Designing a minibinder for a SnoaL-like protein

The target is a SnoaL-like domain-containing protein from Pleurocapsales.

Target sequence: MAQVLPLVAFLFLFLGQMNSEQAIQAMVERQAYAWENADSSAIVQDFAENAIFIAAGTKFEGKEVIKQAAEDYFEQFTNTKVTIKRIIIDEFQGAVEWNWSDRNKKTGKNSQAEDAIIFELKDGKIVYWREYIEKKS

Starting binder, the first template: MTFKEVVEQMERFVSRLGKNLNKNDLIRYVIEDASDEVVVSAEVPLKNFRLYMRALREKYKDIDDDDEDNLTLTIGIKKLD

Co-folded model of the target and the binder:
């Protein structure tokens, strides 16, 4: 077997990046799906024990705190739909752009937002997830 | 968020989160202003949390007329095994 070290090293780096990108894309898709299904356990399954989740002026530190934040959201909102518009991946970090809609259980009002998210991974788990939310009328 | 809104959010959140915590587990919170300067930083046992929230309300009961409404809250826990 002729091993061309420069070519073989390039192929390993390329293949490693593709597997990582596929796993991260799958993770983002799992997140969207878990939020749509009001599944707080599935949401936090991708988060590290000491992960940071930031949204709407609050930073939630730790997997258990993040799970409670999701449960509080589902107590107030229903009919959540999350449509991924763009995923940008750079090694173990990236960005997501997605549309978010839901209905307030108490008032019955529908709302919609465009979200931009910056995230970071360590050892295959989310350690940082920060949402920038642009509400639509 | 205003100081009133931050305290209300902490109390609501901790009352639910605390059902899964021991009384000596720590609630960590940080309140920052719009310039990311720390206004309040504390790490308090769950059993003392309501006392700390009452003290916080008293300290800031006369918040200035500028209506500090760009506060951000950090909240976390530290379990003591």
């Amino acid at each position: 077997m002729a091993q061309v070290l420069p070519l073989v090293a390039f192929l390993f780096l390329f293949l490693g990046q593709m597997n990582s990108e596929q796993a991260i894309q799958a993770m983002v898709e799992r997140q969207a799906y878990a939020w749509e299904n009001a599944d707080s356990s599935a949401i936090v399954q991708d988060f590290a024990e000491n992960a940071i989740f930031i949204a709407a002026g609050t930073k939630f530190e730790g997997k258990e705190v993040i799970k409670q934040a999701a449960e509080d959201y589902f107590e107030q909102f229903t009919n959540t739909k999350v449509t991924i518009k763009r995923i940008i991946i750079d090694e173990f970090q990236g960005a997501v752009e997605w549309n978010w809609s839901d209905r307030n259980k108490k008032t019955g009002k529908n709302s919609q937002a465009e979200d931009a998210i910056i995230f970071e991974l360590k050892d295959g788990k989310i350690v940082y997830w920060r949402e920038y939310i642009e509400k639509k009328s | 968020m205003t100081f009133k809104e931050v305290v209300e959010q902490m109390e609501r959140f901790v009352s639910r989160l605390g059902k899964n915590l021991n009384k000596n587990d720590l609630i960590r919170y940080v309140i920052e202003d719009a310039s990311d300067e720390v206004v309040v930083s504390a790490e308090v046992p769950l059993k003392n949390f309501r006392l700390y929230m009452r003290a916080l309300r008293e300290k800031y009961k006369d918040i200035d007329d500028d209506d500090e409404d760009n506060l951000t809250l950090t909240i976390g826990i530290k379990k003591l095994d």

Nothing here is measured in a lab: every structure and every outcome is a computed prediction.

Q: Round 1 makes F13Y in the binder's first helix, where Phe13 lies against target Phe60, Val65, Gln68 and Ala69. What does an added hydroxyl do?

A: It is predicted to weaken binding greatly, so the template stays. The variant has no reliable placement on the target. Possibly this largely nonpolar patch offers the hydroxyl neither room nor a hydrogen-bond partner.

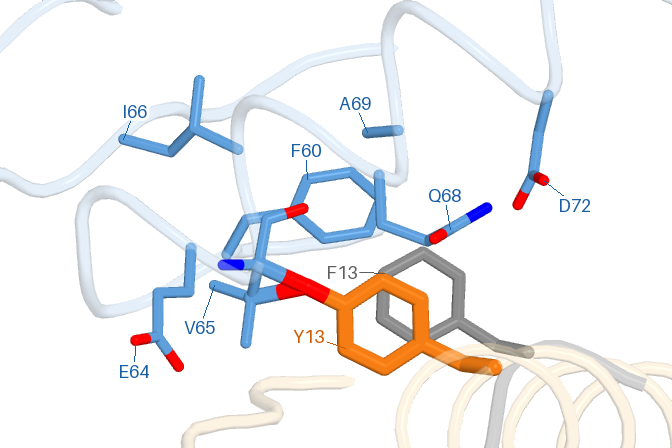
F13Y, with the old side chain in gray, the new one in orange, and target residues including Phe60, Val65 and Gln68 in blue. Each close-up shows one of several predicted models, with close polar atoms joined by dashes; the text counts only contacts that most of the models share.

Q: Round 2 tries Q9K+F13V+I75V. Besides Phe13, this changes binder Gln9, which hydrogen-bonds to target Thr58, and binder Ile75, which pairs its backbone with target Lys59 and Glu61 and touches Phe60. How does it fare?

A: Predicted affinity falls steeply, and the mutations are dropped. The bound arrangement is uncertain, but two smaller side chains may leave a gap over target Phe60. The new lysine could also contribute.

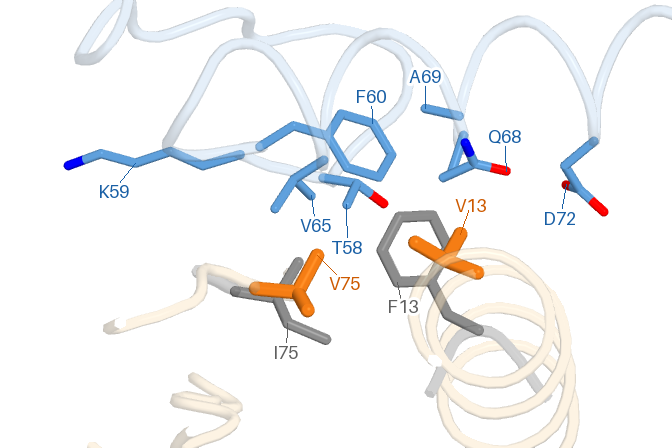
I75V and F13V near target Lys59, Phe60 and Val65.

Q: Round 3 brings R28Y+L73K+T74Y to the binder's strands. Arg28 forms a salt bridge with target Glu61, Leu73 makes backbone hydrogen bonds to target Gly57 and Lys59 while touching Thr58, and Thr74 meets target Lys59 and Glu61. What follows?

A: This is a far poorer predicted binder and is set aside. Its contacts are unclear. Tyrosine cannot preserve the salt bridge, though that is only one possible cause.

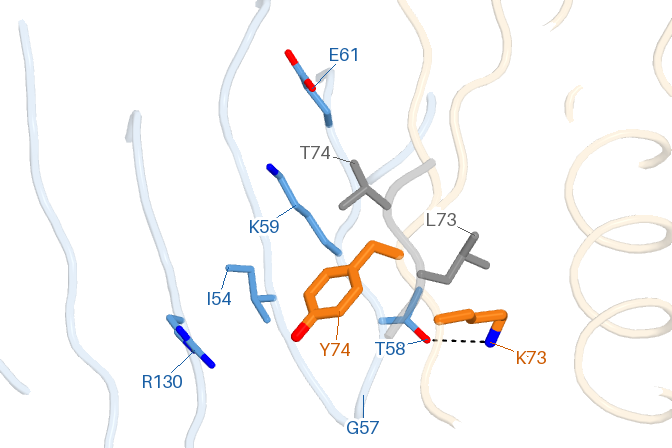
L73K and T74Y beside target Gly57, Thr58, Lys59 and Glu61.

Q: Round 4 tests R16K+L17K+I75A. On the binder's first helix, Arg16 pairs with the charge of target Asp72 and Leu17 rests on target Gln68, while Ile75 meets target Phe60 from the third strand. Better or worse?

A: The variant is predicted to bind much worse and is not kept. No dependable complex emerges, perhaps because two sizeable hydrophobic side chains disappear together.

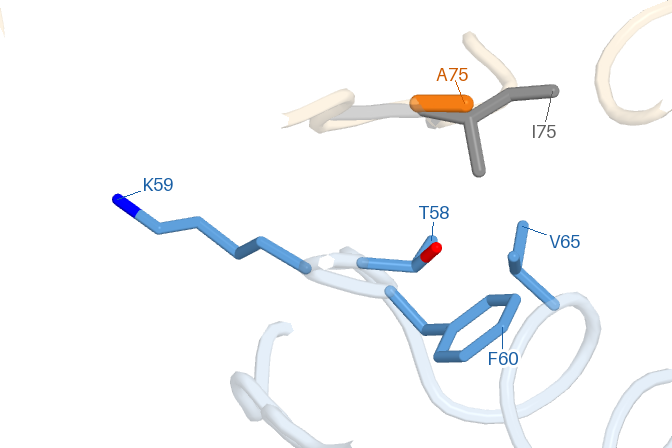
I75A overlaid on the template's pose, near target Phe60 and Val65.

Q: Round 5 changes only the binder's leucine against target Gln68, with L17M. What happens with a similarly sized hydrophobic residue?

A: The swap is expected to hurt badly, so leucine stays. The binder's position becomes uncertain. Flexible, unbranched methionine may fail to reproduce leucine's fit.

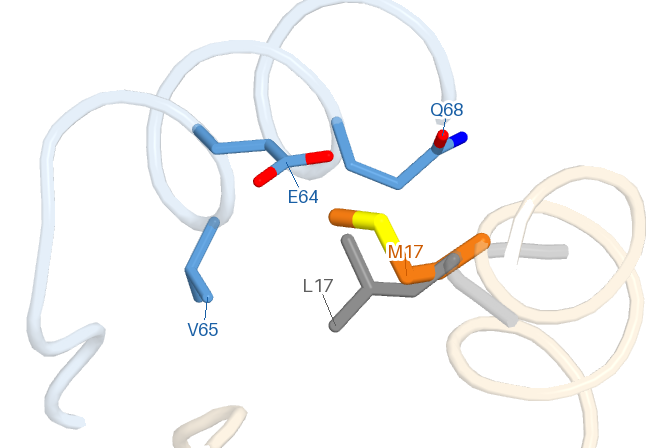
L17M beside target Glu64, Val65 and Gln68.

Q: Round 6 puts an aromatic ring at the same contact with target Gln68. How does L17F compare with the template?

A: Predicted affinity again falls sharply, and the template stands. There are no trustworthy contacts to inspect, but the ring may be too bulky or too flat for this spot.

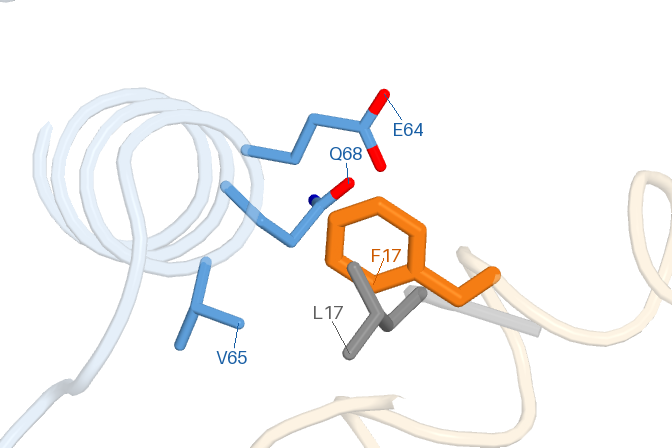
L17F with target Glu64, Val65 and Gln68.

Q: Round 7 makes I75K, where the binder's third strand pairs with target Lys59 and Glu61 and touches Phe60. How much does the side chain matter?

A: Greatly: lysine is predicted to bind far worse and is discarded. No convincing docking is found. Lysine retains the same backbone groups, so the likelier trouble is a charge in nonpolar surroundings.

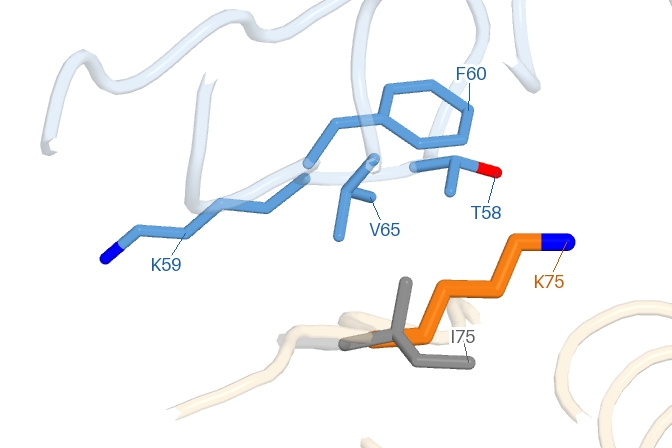
I75K near target Lys59, Phe60 and Val65.

Q: Round 8 tries R28N in the binder's first strand, replacing the salt-bridge partner of target Glu61. What does a neutral amide do here?

A: It is predicted to weaken binding severely, and arginine remains. The complex is poorly defined. Asparagine is short and uncharged, which suggests that arginine's reach and charge help anchor the binder.

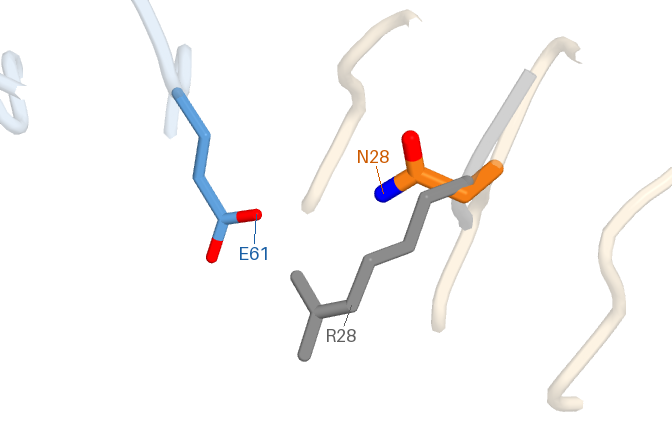
R28N with target Glu61.

Q: Round 9 combines F13H+T74R+G76Y. Binder Phe13 covers the patch around target Phe60, binder Thr74 touches target Lys59 and Glu61, and binder Gly76 only grazes target Glu61 and Val65. What is the result?

A: The set is expected to hurt greatly and is dropped. Without a settled placement, one can only suspect the more polar ring at position 13 or crowding along the strand.

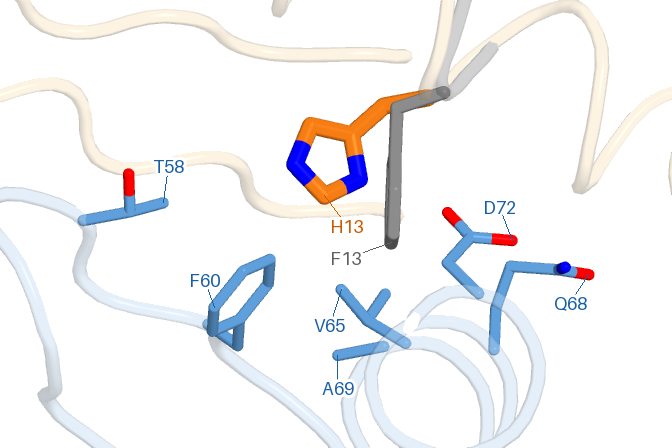
F13H superimposed on the template's pose, among target Phe60, Val65, Gln68 and Ala69.

Q: Round 10 makes L21Q in a binder loop, where Leu21 just brushes target Glu64. Does the prediction move?

A: Yes, predicted affinity falls a long way, so leucine is retained. The variant cannot be placed reliably, and the faint original contact does not explain why. Leu21 may support the binder's own fold.

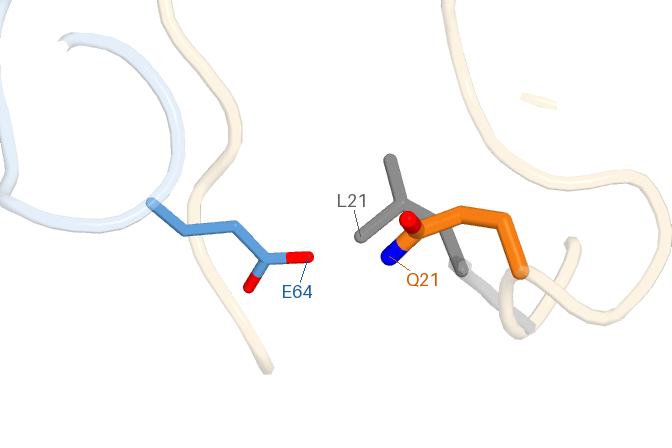
L21Q overlaid on the template's pose, with target Glu64.

Q: Round 11 applies L73T+I75R+G76T to the binder's third strand. Leu73 and Ile75 supply the backbone bonds to target Gly57, Lys59 and Glu61, while Gly76 makes little contact. How does the altered strand do?

A: It gives a much poorer predicted binder, and the template is unchanged. The binding mode is unresolved. Threonine generally suits strands, but arginine at position 75 may repeat lysine's problem.

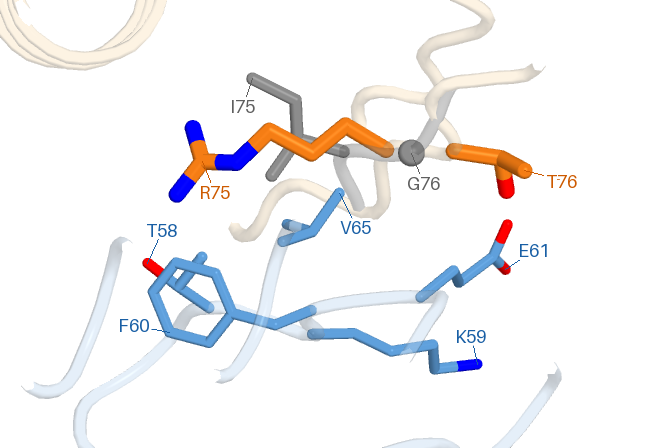
I75R and G76T laid onto the template's pose, near target Phe60, Glu61 and Val65.

Q: Round 12 tests R16K+L71F+K79E. Binder Arg16 and Lys79 form salt bridges with target Asp72 and Glu64, respectively, while binder Leu71 sits in a loop without lasting target contact. What is the net effect?

A: The variant is predicted to bind worse and is not adopted. Binder Lys16 bridges to target Asp72 and Glu75 and touches Gln68, and binder Phe71 skims target Gly57. Binder Glu79 now sits near the like-charged target Glu64, which also loses its contact with binder Ile77. Repulsion is a plausible cause, although K79E is not isolated.

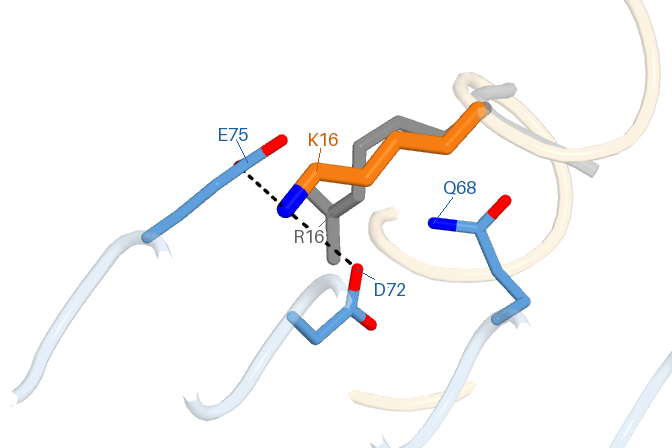
R16K with target Gln68, Asp72 and Glu75.

Q: Round 13 returns to the binder's leucine on target Gln68, with L17V. What does a shorter side chain do?

A: It is predicted to weaken binding markedly, so Leu17 stays. No clear bound position is found. Valine has less reach and suits helices less well. Together with methionine and phenylalanine, it suggests that leucine's particular shape matters beyond hydrophobicity.

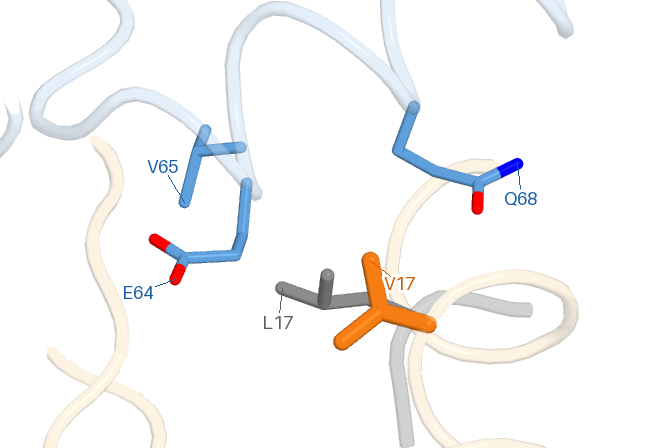
L17V near target Glu64, Val65 and Gln68.

Q: Round 14 redistributes charge with R16A+T74K+I75D. The original binder residues meet target Asp72 and the strand from Lys59 to Glu61. Which way does it go?

A: Predicted affinity falls heavily, and all three are dropped. The new contacts are uncertain, but alanine cannot form a salt bridge, and aspartate is probably ill-suited to lie against target Phe60.

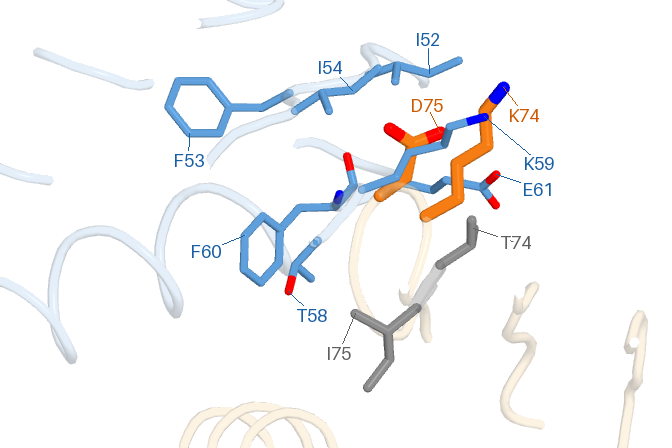
I75D and T74K overlaid on the template's pose, beside target Lys59, Phe60 and Glu61.

Q: Round 15 keeps each residue's broad chemistry with F13I+R28K+L73I. These binder positions contact the target's Phe60 patch, Glu61 and Gly57 to Lys59, respectively. What comes of it?

A: The design is predicted to bind far worse, leaving the template in place. It finds no dependable orientation. Shape or reach probably matters at one or more of these sites.

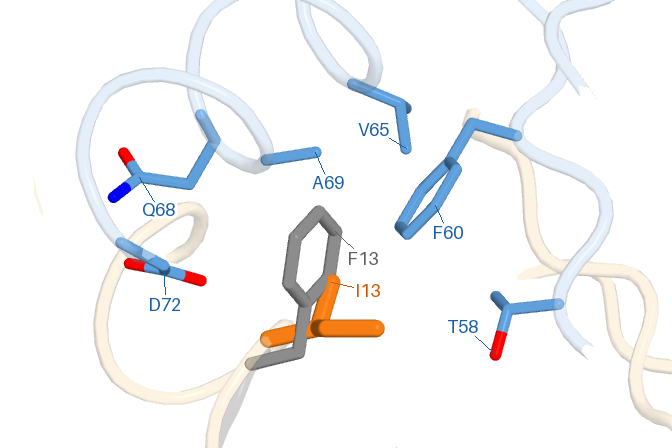
F13I among target Phe60, Val65, Gln68 and Ala69.

Q: Round 16 makes L71F alone, at the binder loop position with no lasting target contact. What does it do by itself?

A: It is predicted to bind better and becomes the new template. Phe71 makes no consistent target contact either, and binder Ile75 stops touching target Phe60, so the contacts do not explain the gain. The result does suggest that round 12 suffers from R16K, K79E or both.

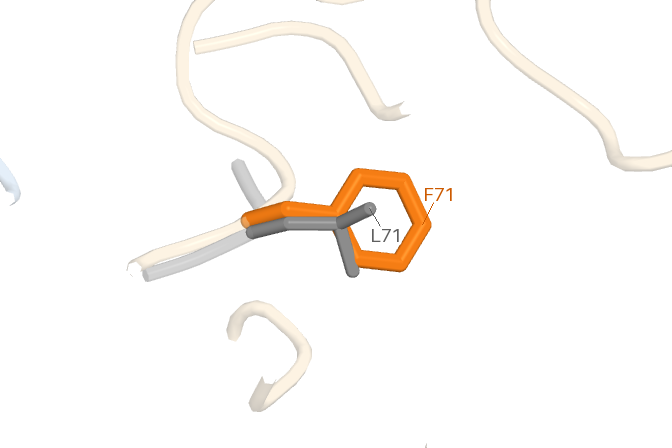
L71F, with no target residue near enough to draw.

Q: Round 17 adds Q9L+M10L+R50D to this template. Binder Gln9 hydrogen-bonds to target Thr58, while neighboring Met10 and Arg50 of the binder's second helix have no persistent target contact. How does the combination fare?

A: Predicted affinity rises, and all three mutations are kept. Binder Leu9 only brushes target Thr58, and binder Leu10 and Asp50 hold no regular target contact. The interface offers no clear explanation. An effect on the binder's fold is possible, but no single mutation can be credited.

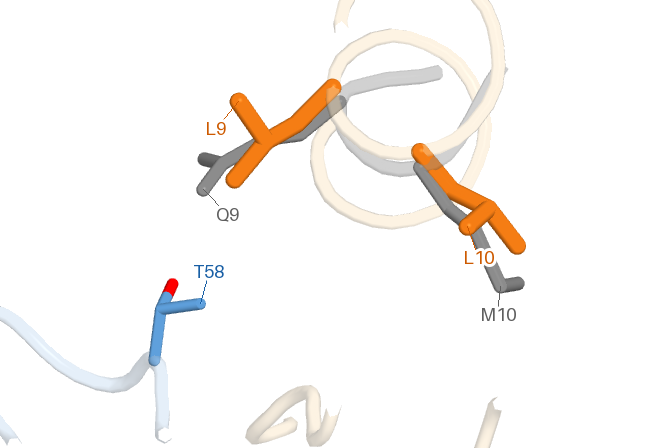
Q9L and M10L with target Thr58.

The best design carries Q9L+M10L+R50D+L71F. It is predicted to bind far better than the start, with a confidently modelled interface.

Final sequence: MTFKEVVELLERFVSRLGKNLNKNDLIRYVIEDASDEVVVSAEVPLKNFDLYMRALREKYKDIDDDDEDNFTLTIGIKKLD

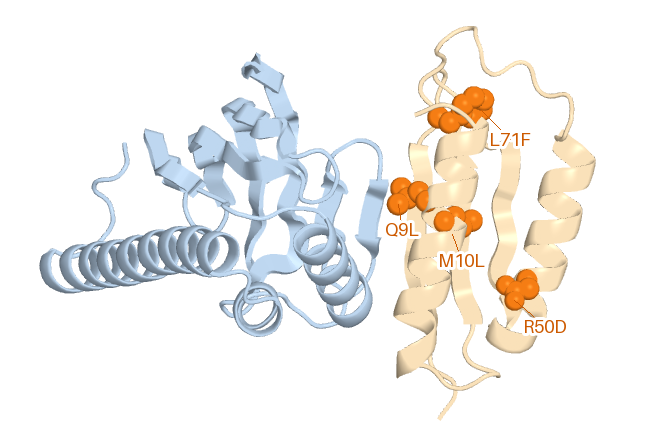
The final complex, with the target in pale blue, the binder in pale orange, and the side chains changed from the start as orange spheres.

The predictions favor a binder that pairs a strand with the target's strand and covers the adjacent helix. Binder Leu73 and Ile75 make backbone hydrogen bonds to target Gly57, Lys59 and Glu61, with binder Thr72 and Thr74 adding contact alongside. Position 75 appears to need a substantial nonpolar side chain, and in the final design both it and binder Ile77 touch target Val65. From the binder's helix, the favored residues are phenylalanine at 13, against target Phe60, Val65, Gln68 and Ala69, and leucine at 17, against target Val65 and Gln68.

Around this core, the predictions favor positive charges facing the target's acids: binder Arg16 with Asp72, Arg28 with Glu61, and Lys79 with Glu64. Of these, only Arg28 is tested alone. They disfavor tyrosine at binder position 13, reshaping Leu17, glutamine at 21, a charge at 75, and probably an acid at 79. The predicted gains come from mutations at or beyond the edge of the interface that leave its central residues in place.